# Varying a minibinder against an armadillo repeat protein

The binder covered a mostly helical surface of an armadillo repeat-containing domain-containing protein from flowering plants (Mesangiospermae). Glycines and aliphatic side chains made up much of this patch, alongside arginines and other polar residues.

Target sequence: MDNRIVMANLATNPEGRKAIGQEGGIPVLVEVVELGSARRKENAAAALLQLCTNSSRLCHMVLQEGAVPPLVALSQSGTQRAKEKAQTLLSYFRNQRHGNAGRA

Starting minibinder, 81 residues: MTKSDVQIILQLVASYLKSDDGEGMDPVGIAILLFFKEMSNKELDIFIKYLEEAAKDENEYIAANARDLLEVARAVKAANN

Predicted structure:
């Protein structure tokens, strides 16, 4: 069993060590938006945006993980690039609730 | 996972491989590893085939990133027996 190789890769950095208790890729990305370094928040927000804009199913999963509060915080206090990603993603969430109501 | 979810995660992997930040595994890479743990062996085969080709890339950073993910994808598949 190669769980040790996977766990060793996760243990190579602080986010990886925290993620060992996580049960999926989306929960880890949401946690990094909240708790990561400035560069890692940018990368995590960009990854979440890529997932959400290409799949409404994945977008719902991101929302269910509670991504809105950390994205709001990032939109106010992050680097300029992180703010842009967060603001775009929050706008996308708002449009999903209002603009696509005809499909619901 | 749905087939469209798998394709979107494959696009995320493709974007990640082009990262030349260089320093250890960043959080997006960690998320990809955890996505692999959610996949069936058929889904993992899609990624393994993609990563096998990417491991031959002339760009050394892309090839090295691909080899790292390939090792993990193969380990996850072996564990699913």
């Amino acid at each position: 069993m190669d769980n040790r190789i996977v766990m060793a890769n996760l243990a190579t950095n602080p986010e990886g060590r925290k993620a060992i208790g996580q049960e999926g890729g989306i929960p880890v990305l949401v946690e990094v938006v909240e708790l990561g370094s400035a560069r890692r928040k940018e990368n995590a927000a960009a990854a979440l945006l890529q997932l959400c804009t290409n799949s409404s199913r994945l977008c719902h999963m991101v929302l269910q993980e509670g991504a809105v509060p950390p994205l709001v915080a990032l939109s106010q206090s992050g680097t300029q690039r992180a703010k842009e990603k967060a603001q775009t993603l929050l706008s996308y969430f708002r449009n999903q609730r209002h603009g696509n109501a005809g499909r619901a | 996972m749905t087939k469209s979810d798998v394709q979107i995660i494959l696009q995320l992997v493709a974007s990640y491989l082009k990262s030349d930040d260089g320093e250890g595994m960043d959080p997006v890479g960690i998320a990809i590893l955890l996505f692999f743990k959610e996949m069936s062996n058929k889904e993992l085969d899609i990624f393994i085939k993609y990563l096998e080709e990417a491991a031959k890339d002339e760009n050394e950073y892309i090839a090295a990133n691909a080899r790292d993910l390939l090792e993990v994808a193969r380990a996850v598949k072996a564990a699913n027996n």

All structures and binding outcomes here came from prediction, and none was measured. Each mutant was built on the current lead, the best design up to that point, and compared with it.

## Helix 2 and the target's glycine patch

The first mutant combined phenylalanine 35 to aspartate with glutamate 38 to aspartate. In binder helix 2, Phe35 had rested on target Gly25 and Ile26, while Glu38 had hydrogen-bonded to the backbone of that glycine. The pair seemed to leave predicted affinity lower. No reliable pose emerged. Charge on a nonpolar patch or shorter reach at position 38 could each have been responsible.

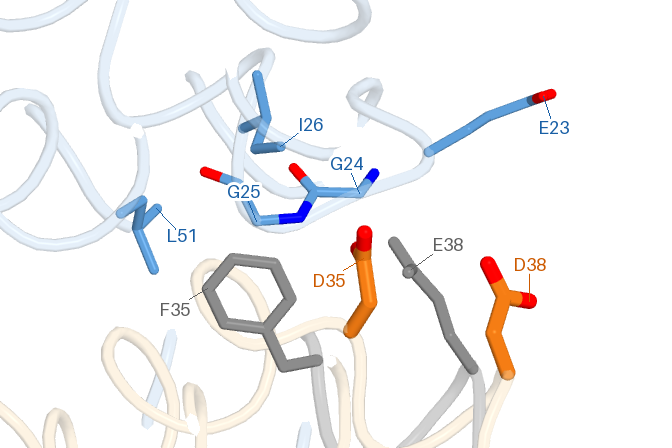
Phenylalanine 35 to aspartate and glutamate 38 to aspartate, overlaid on the earlier pose near target Gly25 and Ile26, with old side chains gray, new ones orange and target residues blue. Only one of the repeated predictions is pictured each time, with dashes for its possible hydrogen bonds; the discussion ignores those that don't recur across predictions.

Phenylalanine 35 to isoleucine replaced the ring over target Gly25 and Ile26 with a branched chain. According to the prediction, this made the binder worse at holding the target. Its placement became uncertain, suggesting that nonpolar character alone was insufficient here.

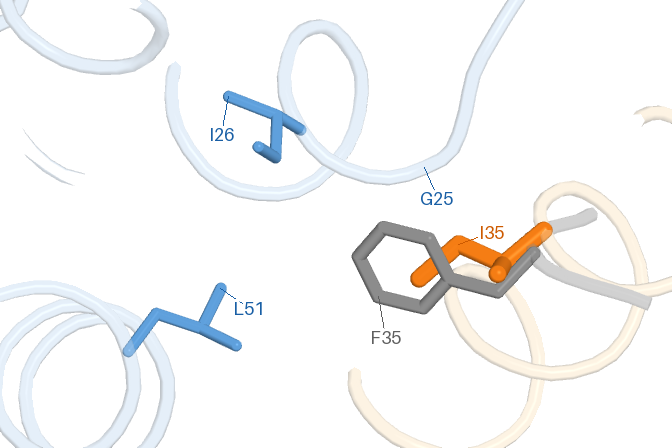
Phenylalanine 35 to isoleucine, beside target Gly25, Ile26 and Leu51.

Methionine 25 to glycine altered a helix 2 residue that had made a backbone hydrogen bond with target Asn13. Modelled binding trailed that of the current lead, and the complex could not be placed confidently. Glycine can still form backbone bonds, so its flexibility may have been the problem, loosening the start of the helix.

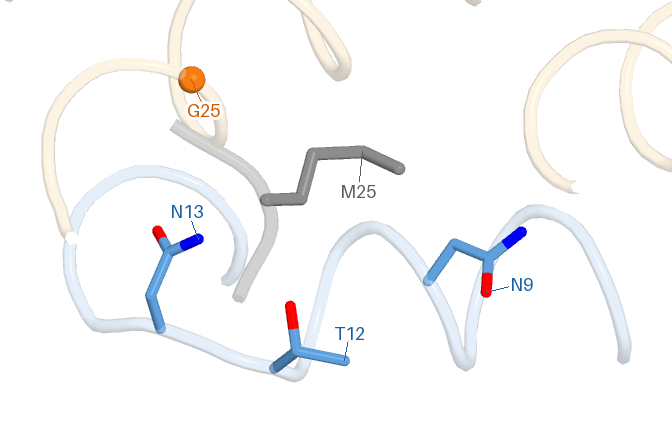
Methionine 25 to glycine, overlaid on the earlier pose near target Asn9, Thr12 and Asn13.

Phenylalanine 35 to proline returned to the contact with target Gly25 and Ile26. The change was unfavorable for predicted binding and gave no dependable pose. Besides removing the aromatic ring, proline probably disturbed helix 2, since it lacks the amide hydrogen that helical bonding requires.

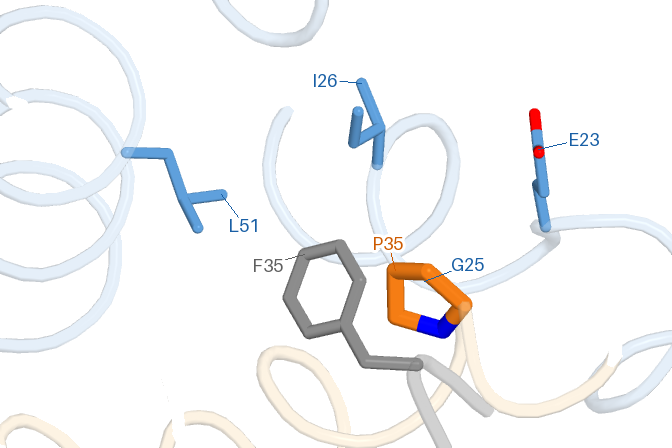
Phenylalanine 35 to proline, beside target Glu23, Gly25, Ile26 and Leu51.

Phenylalanine 35 to leucine put another aliphatic residue where the ring had met target Gly25 and Ile26. Computed affinity appeared to fall, and the binding arrangement was again unclear. Because leucine is both hydrophobic and comfortable in helices, the result pointed to shape: a flat ring can lie closely against the backbone that a glycine leaves exposed.

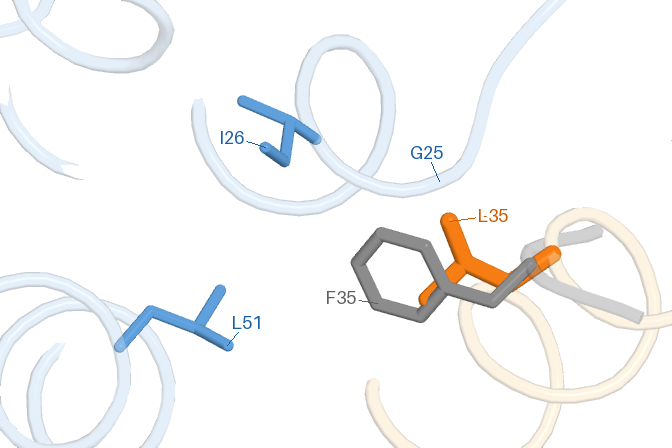
Phenylalanine 35 to leucine, with target Gly25, Ile26 and Leu51.

Alanine 31 to aspartate replaced a helix 2 methyl group tucked against target Gly25 and Leu29. By the prediction, the mutant held the target less well. It had no trustworthy pose, plausibly because a larger, charged group would have to shed its water to enter this nonpolar spot. The starting design remained the current lead.

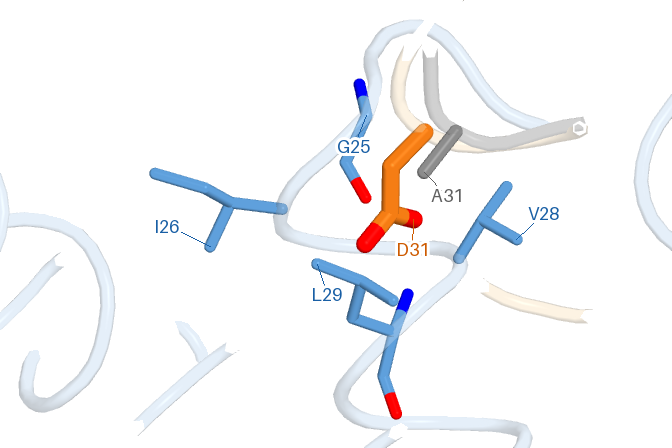
Alanine 31 to aspartate, overlaid on the earlier pose near target Gly25, Ile26, Val28 and Leu29.

## Along target Gln50 and Asn43

Serine 15 to threonine added a methyl group to a helix 1 residue that had only grazed target Gln50. Predicted binding far surpassed that of the current lead, and the change was carried forward.

Thr15 hydrogen-bonded to target Gln50, and the pose shifted. Binder Glu23 and Gly24 gained backbone hydrogen bonds with target Arg40 and Asn43, respectively, and binder Met25 left target Asn13 to lean on Asn43. Binder Val28 lost touch with target Ala47, as did binder Ile30 with target Glu15. Threonine's branch may have held its hydroxyl in a bonding orientation, favoring this new seating.

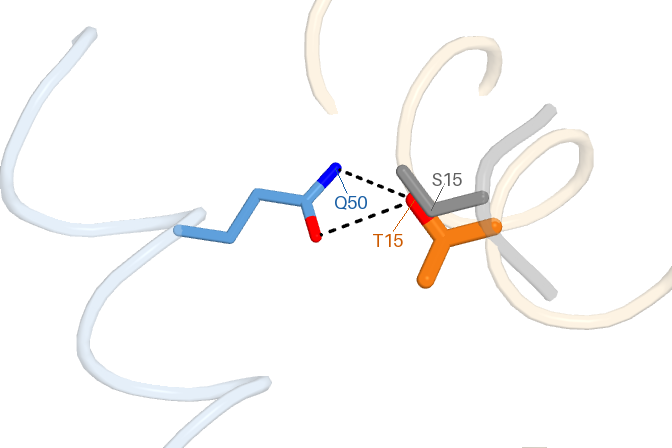
Serine 15 to threonine, beside target Gln50.

Valine 28 to phenylalanine enlarged a helix 2 side chain lying against target Asn43. This was highly unfavorable for modelled binding. No convincing pose remained, probably because the ring needed more room than the gap between the helices allowed.

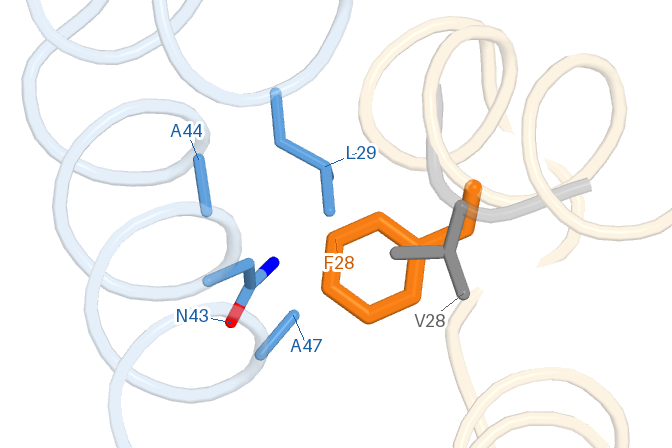
Valine 28 to phenylalanine, among target Leu29, Asn43, Ala44 and Ala47.

## Helix 4 at the periphery

Aspartate 68 to glutamate lengthened a helix 4 residue with no consistent target contact. It seemed to leave computed affinity much lower. Glu68 found no steady partner either, but the binder moved: its Gly24 and Met25 lost target Asn43, and its Asp26 lost a salt bridge to target Arg40. Binder Met25 and Ala75 instead met target Asn9 and Ile5, respectively. The contacts did not explain how so mild a change caused this shift.

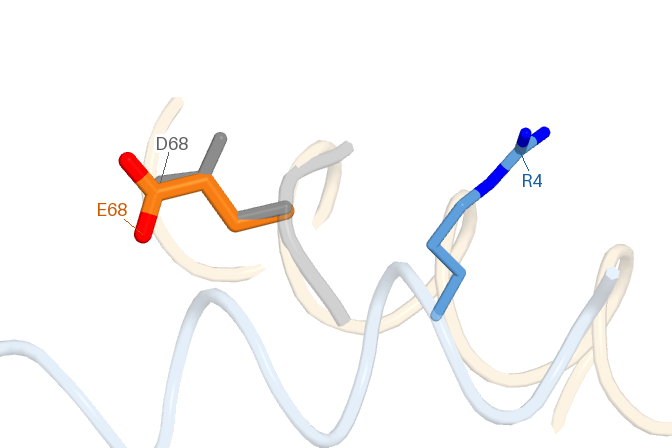
Aspartate 68 to glutamate, with target Arg4.

Asparagine 65 to lysine added charge at another helix 4 position that lacked a lasting target contact. According to the prediction, the binder became far worse at holding the target. No pose could be trusted, and the contacts offered no reason why.

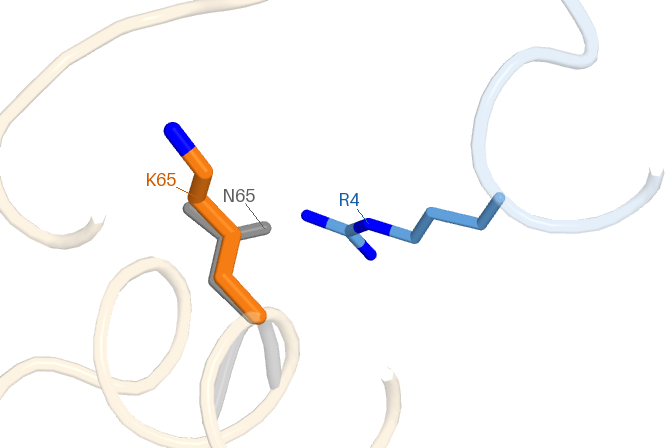
Asparagine 65 to lysine, overlaid on the earlier pose with target Arg4.

## The polar contacts of helices 1 and 2

Glycine 24 to tyrosine placed a ring early in helix 2, where the binder had made a backbone hydrogen bond with target Asn43. Modelled binding fell far behind that of the current lead. In a shifted pose, Tyr24 lay on target Gly25, binder Asp21 and Met25 lost target Asn43, and binder Glu23 lost its backbone bond with target Arg40. The earlier arrangement apparently had no space for the ring.

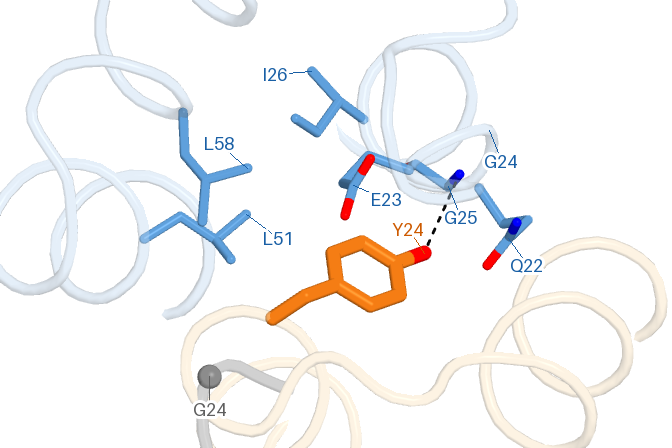
Glycine 24 to tyrosine, with the old binder overlaid on the new pose near target Gly24, Gly25 and Ile26.

Glutamine 11 to asparagine came together with threonine 15 to alanine. Both original helix 1 residues had hydrogen-bonded with target Gln50, and Gln11 also with target Asn54. The combination was strongly unfavorable for predicted binding. Asn11 kept only the backbone bond with target Gln50, which Ala15 merely brushed. The shorter amide, the missing hydroxyl or both could have mattered.

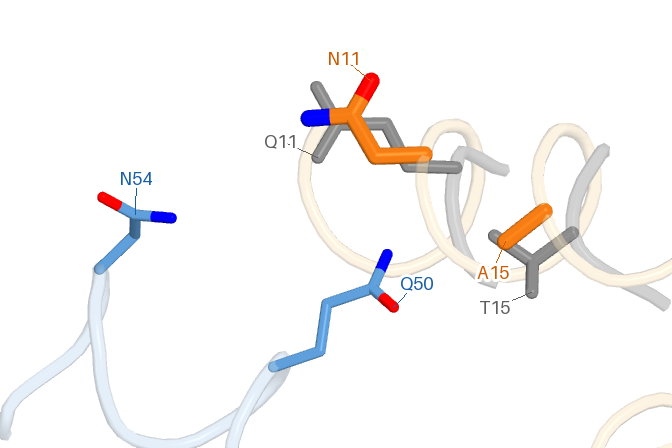
Glutamine 11 to asparagine and threonine 15 to alanine, beside target Gln50 and Asn54.

Glutamate 23 to lysine reversed the charge of a helix 2 residue joined to target Arg40 by a salt bridge and a backbone hydrogen bond. Expected affinity came out much lower. Lys23 made no stable contact, and binder Asp21, Gly24 and Met25 all lost target Asn43. Repulsion from the arginine may have dislodged this whole stretch.

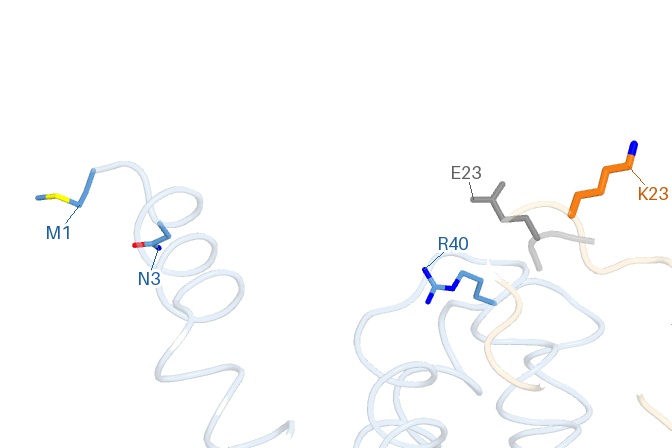
Glutamate 23 to lysine, with target Met1, Asn3 and Arg40.

## The nonpolar contacts and their edges

Phenylalanine 35 to methionine was paired with leucine 69 to valine. In the current lead, Phe35 had covered target Gly25, Ile26 and Leu51, whereas Leu69 in helix 4 had no regular target partner. The prediction made this mutant much poorer at holding the target, with no reliable pose. Losing the ring fitted the earlier results, although a contribution from Val69 could not be excluded.

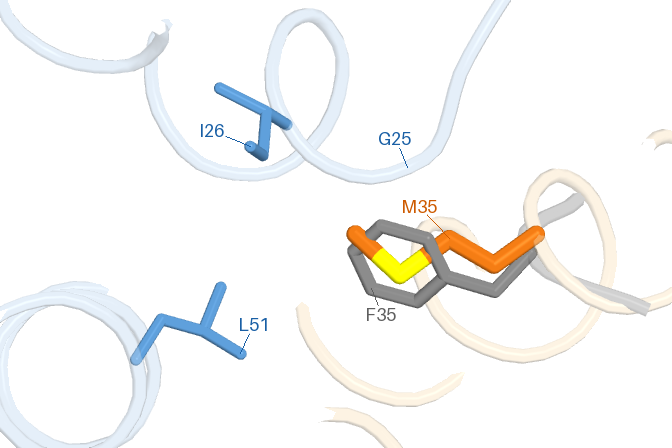
Phenylalanine 35 to methionine, overlaid on the earlier pose near target Gly25, Ile26 and Leu51.

Leucine 33 to lysine changed a helix 2 residue that had only skimmed target Met7. Computed binding surpassed that of the current lead, so Lys33 was kept alongside Thr15. The lysine had no persistent target contact, leaving the gain unexplained by the interface. A charged side chain may simply have suited a position open to water.

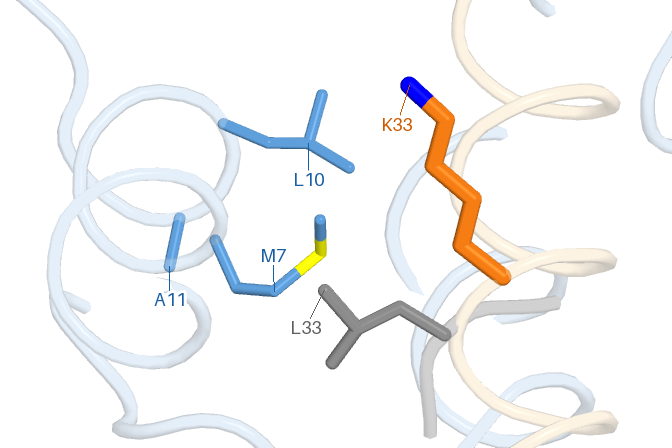
Leucine 33 to lysine, with target Met7, Leu10 and Ala11.

Isoleucine 8 to tyrosine enlarged a helix 1 residue nestled among target Leu51, Asn54, Ser55 and Leu58. The change was unfavorable for modelled binding. Tyr8 lost target Leu51 but kept the others and hydrogen-bonded to the backbone of target Asn54. Binder Gln11 also gained a bond to that asparagine, and binder Leu12 reached target Leu51. These additions may not have repaid the cost of accommodating a bulky ring.

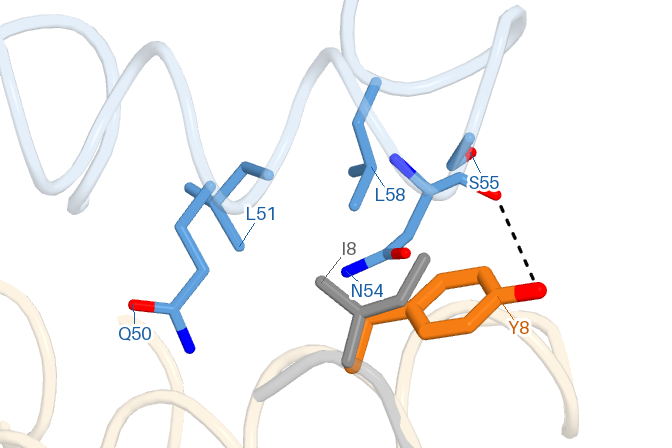
Isoleucine 8 to tyrosine, among target Leu51, Asn54, Ser55 and Leu58.

Isoleucine 9 to tyrosine put the same ring at the neighboring position, previously in faint contact with target Leu51. It appeared to leave predicted affinity about where it was, and was not retained. Tyr9 settled against target Leu51 and Leu58, while binder Asp21 lost a backbone hydrogen bond with target Arg39. Gain and loss perhaps cancelled.

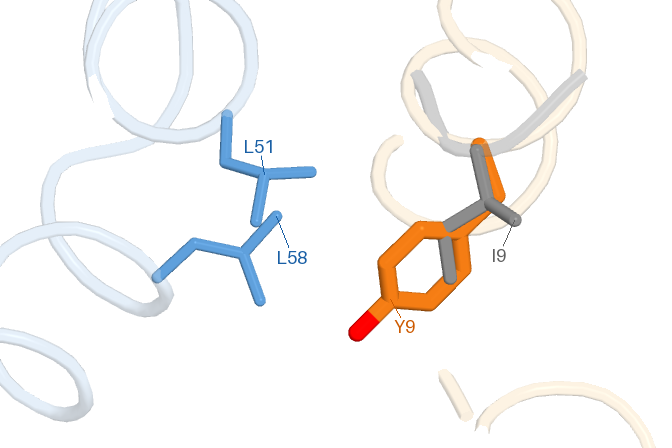
Isoleucine 9 to tyrosine, beside target Leu51 and Leu58.

Phenylalanine 35 to isoleucine recurred, now in a binder carrying Thr15 and Lys33, where the ring had spanned target Gly25, Ile26 and Leu51. According to the prediction, the mutant held the target far less well. Its pose was uncertain, again suggesting that a branched chain could not stand in for the broad aromatic face.

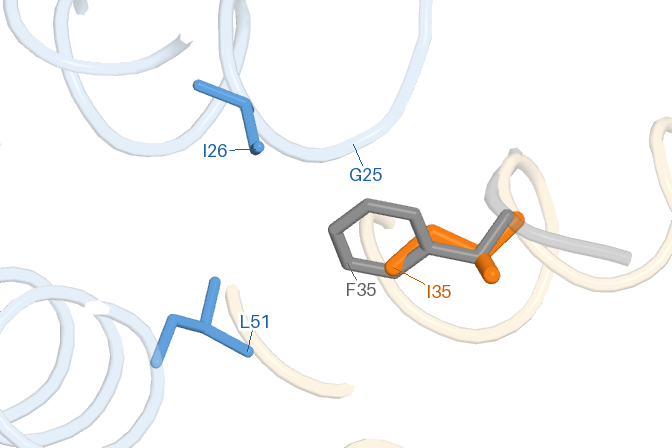
Phenylalanine 35 to isoleucine, with target Gly25, Ile26 and Leu51.

Isoleucine 8 to alanine was combined with leucine 34 to alanine. Binder Ile8 had touched target Leu51, Asn54, Ser55 and Leu58, and binder Leu34 had touched target Gly24, Gly25 and Val28. Predicted binding exceeded that of the current lead, and both changes were kept.

Ala8 retained target Leu51 and Asn54, and Ala34 retained target Gly24. Binder Leu12, Asp21 and Ile30 gained packing against target Leu51, Arg39 and Val28, respectively. Small, helix-favoring side chains may have let their neighbors settle closer, though neither change could be credited alone.

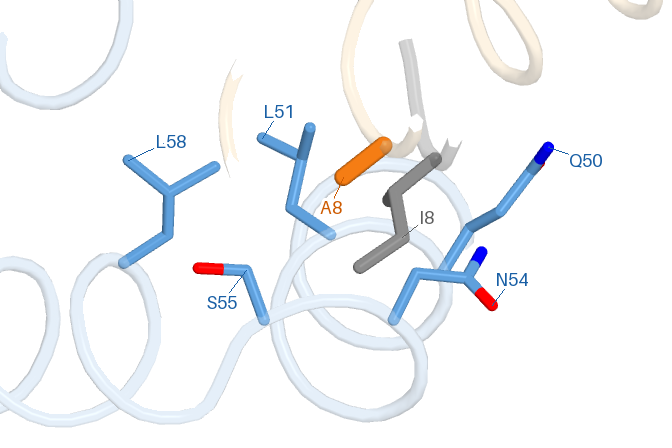
Isoleucine 8 to alanine, among target Leu51, Asn54, Ser55 and Leu58.

## The whole interface

The best design carried serine 15 to threonine, leucine 33 to lysine, isoleucine 8 to alanine and leucine 34 to alanine. Its predicted binding ranked far above that of the start, and its interface was modelled with confidence.

Final sequence: MTKSDVQAILQLVATYLKSDDGEGMDPVGIAIKAFFKEMSNKELDIFIKYLEEAAKDENEYIAANARDLLEVARAVKAANN

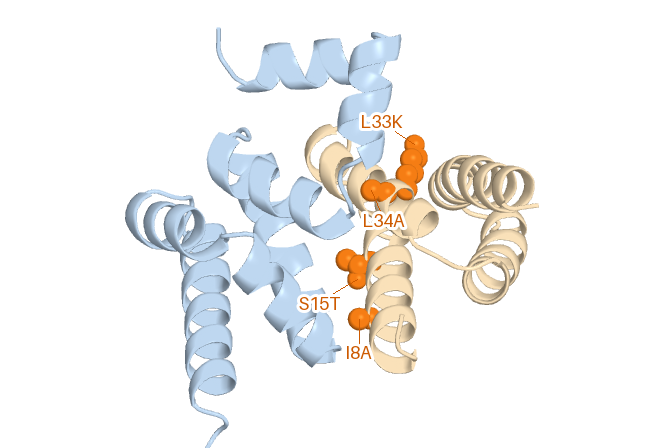
The final complex, with the target pale blue, the binder pale orange and side chains that differ from the start as orange spheres.

On binder helix 2, the predictions favored a flat aromatic ring, Phe35, over target Gly25, Ile26 and Leu51, with compact, nonpolar Val28 and Ala31 on the preceding turns. Near the start of that helix they favored acidic Glu23, tiny Gly24 and Met25, in the stretch that engaged target Arg40 and Asn43. On helix 1 they preferred the hydroxyl of Thr15 facing target Gln50. Alanines at binder positions 8 and 34 were favored as a pair, lysine suited position 33, and position 9 tolerated a ring.

The changes to avoid, by these predictions, were removing the ring at binder position 35, adding one at 8, 24 or 28, and placing an acid at 31, glycine at 25 or a positive charge at 23. Binder Asn65 and Asp68 were also better left alone, even though neither had steadily touched the target.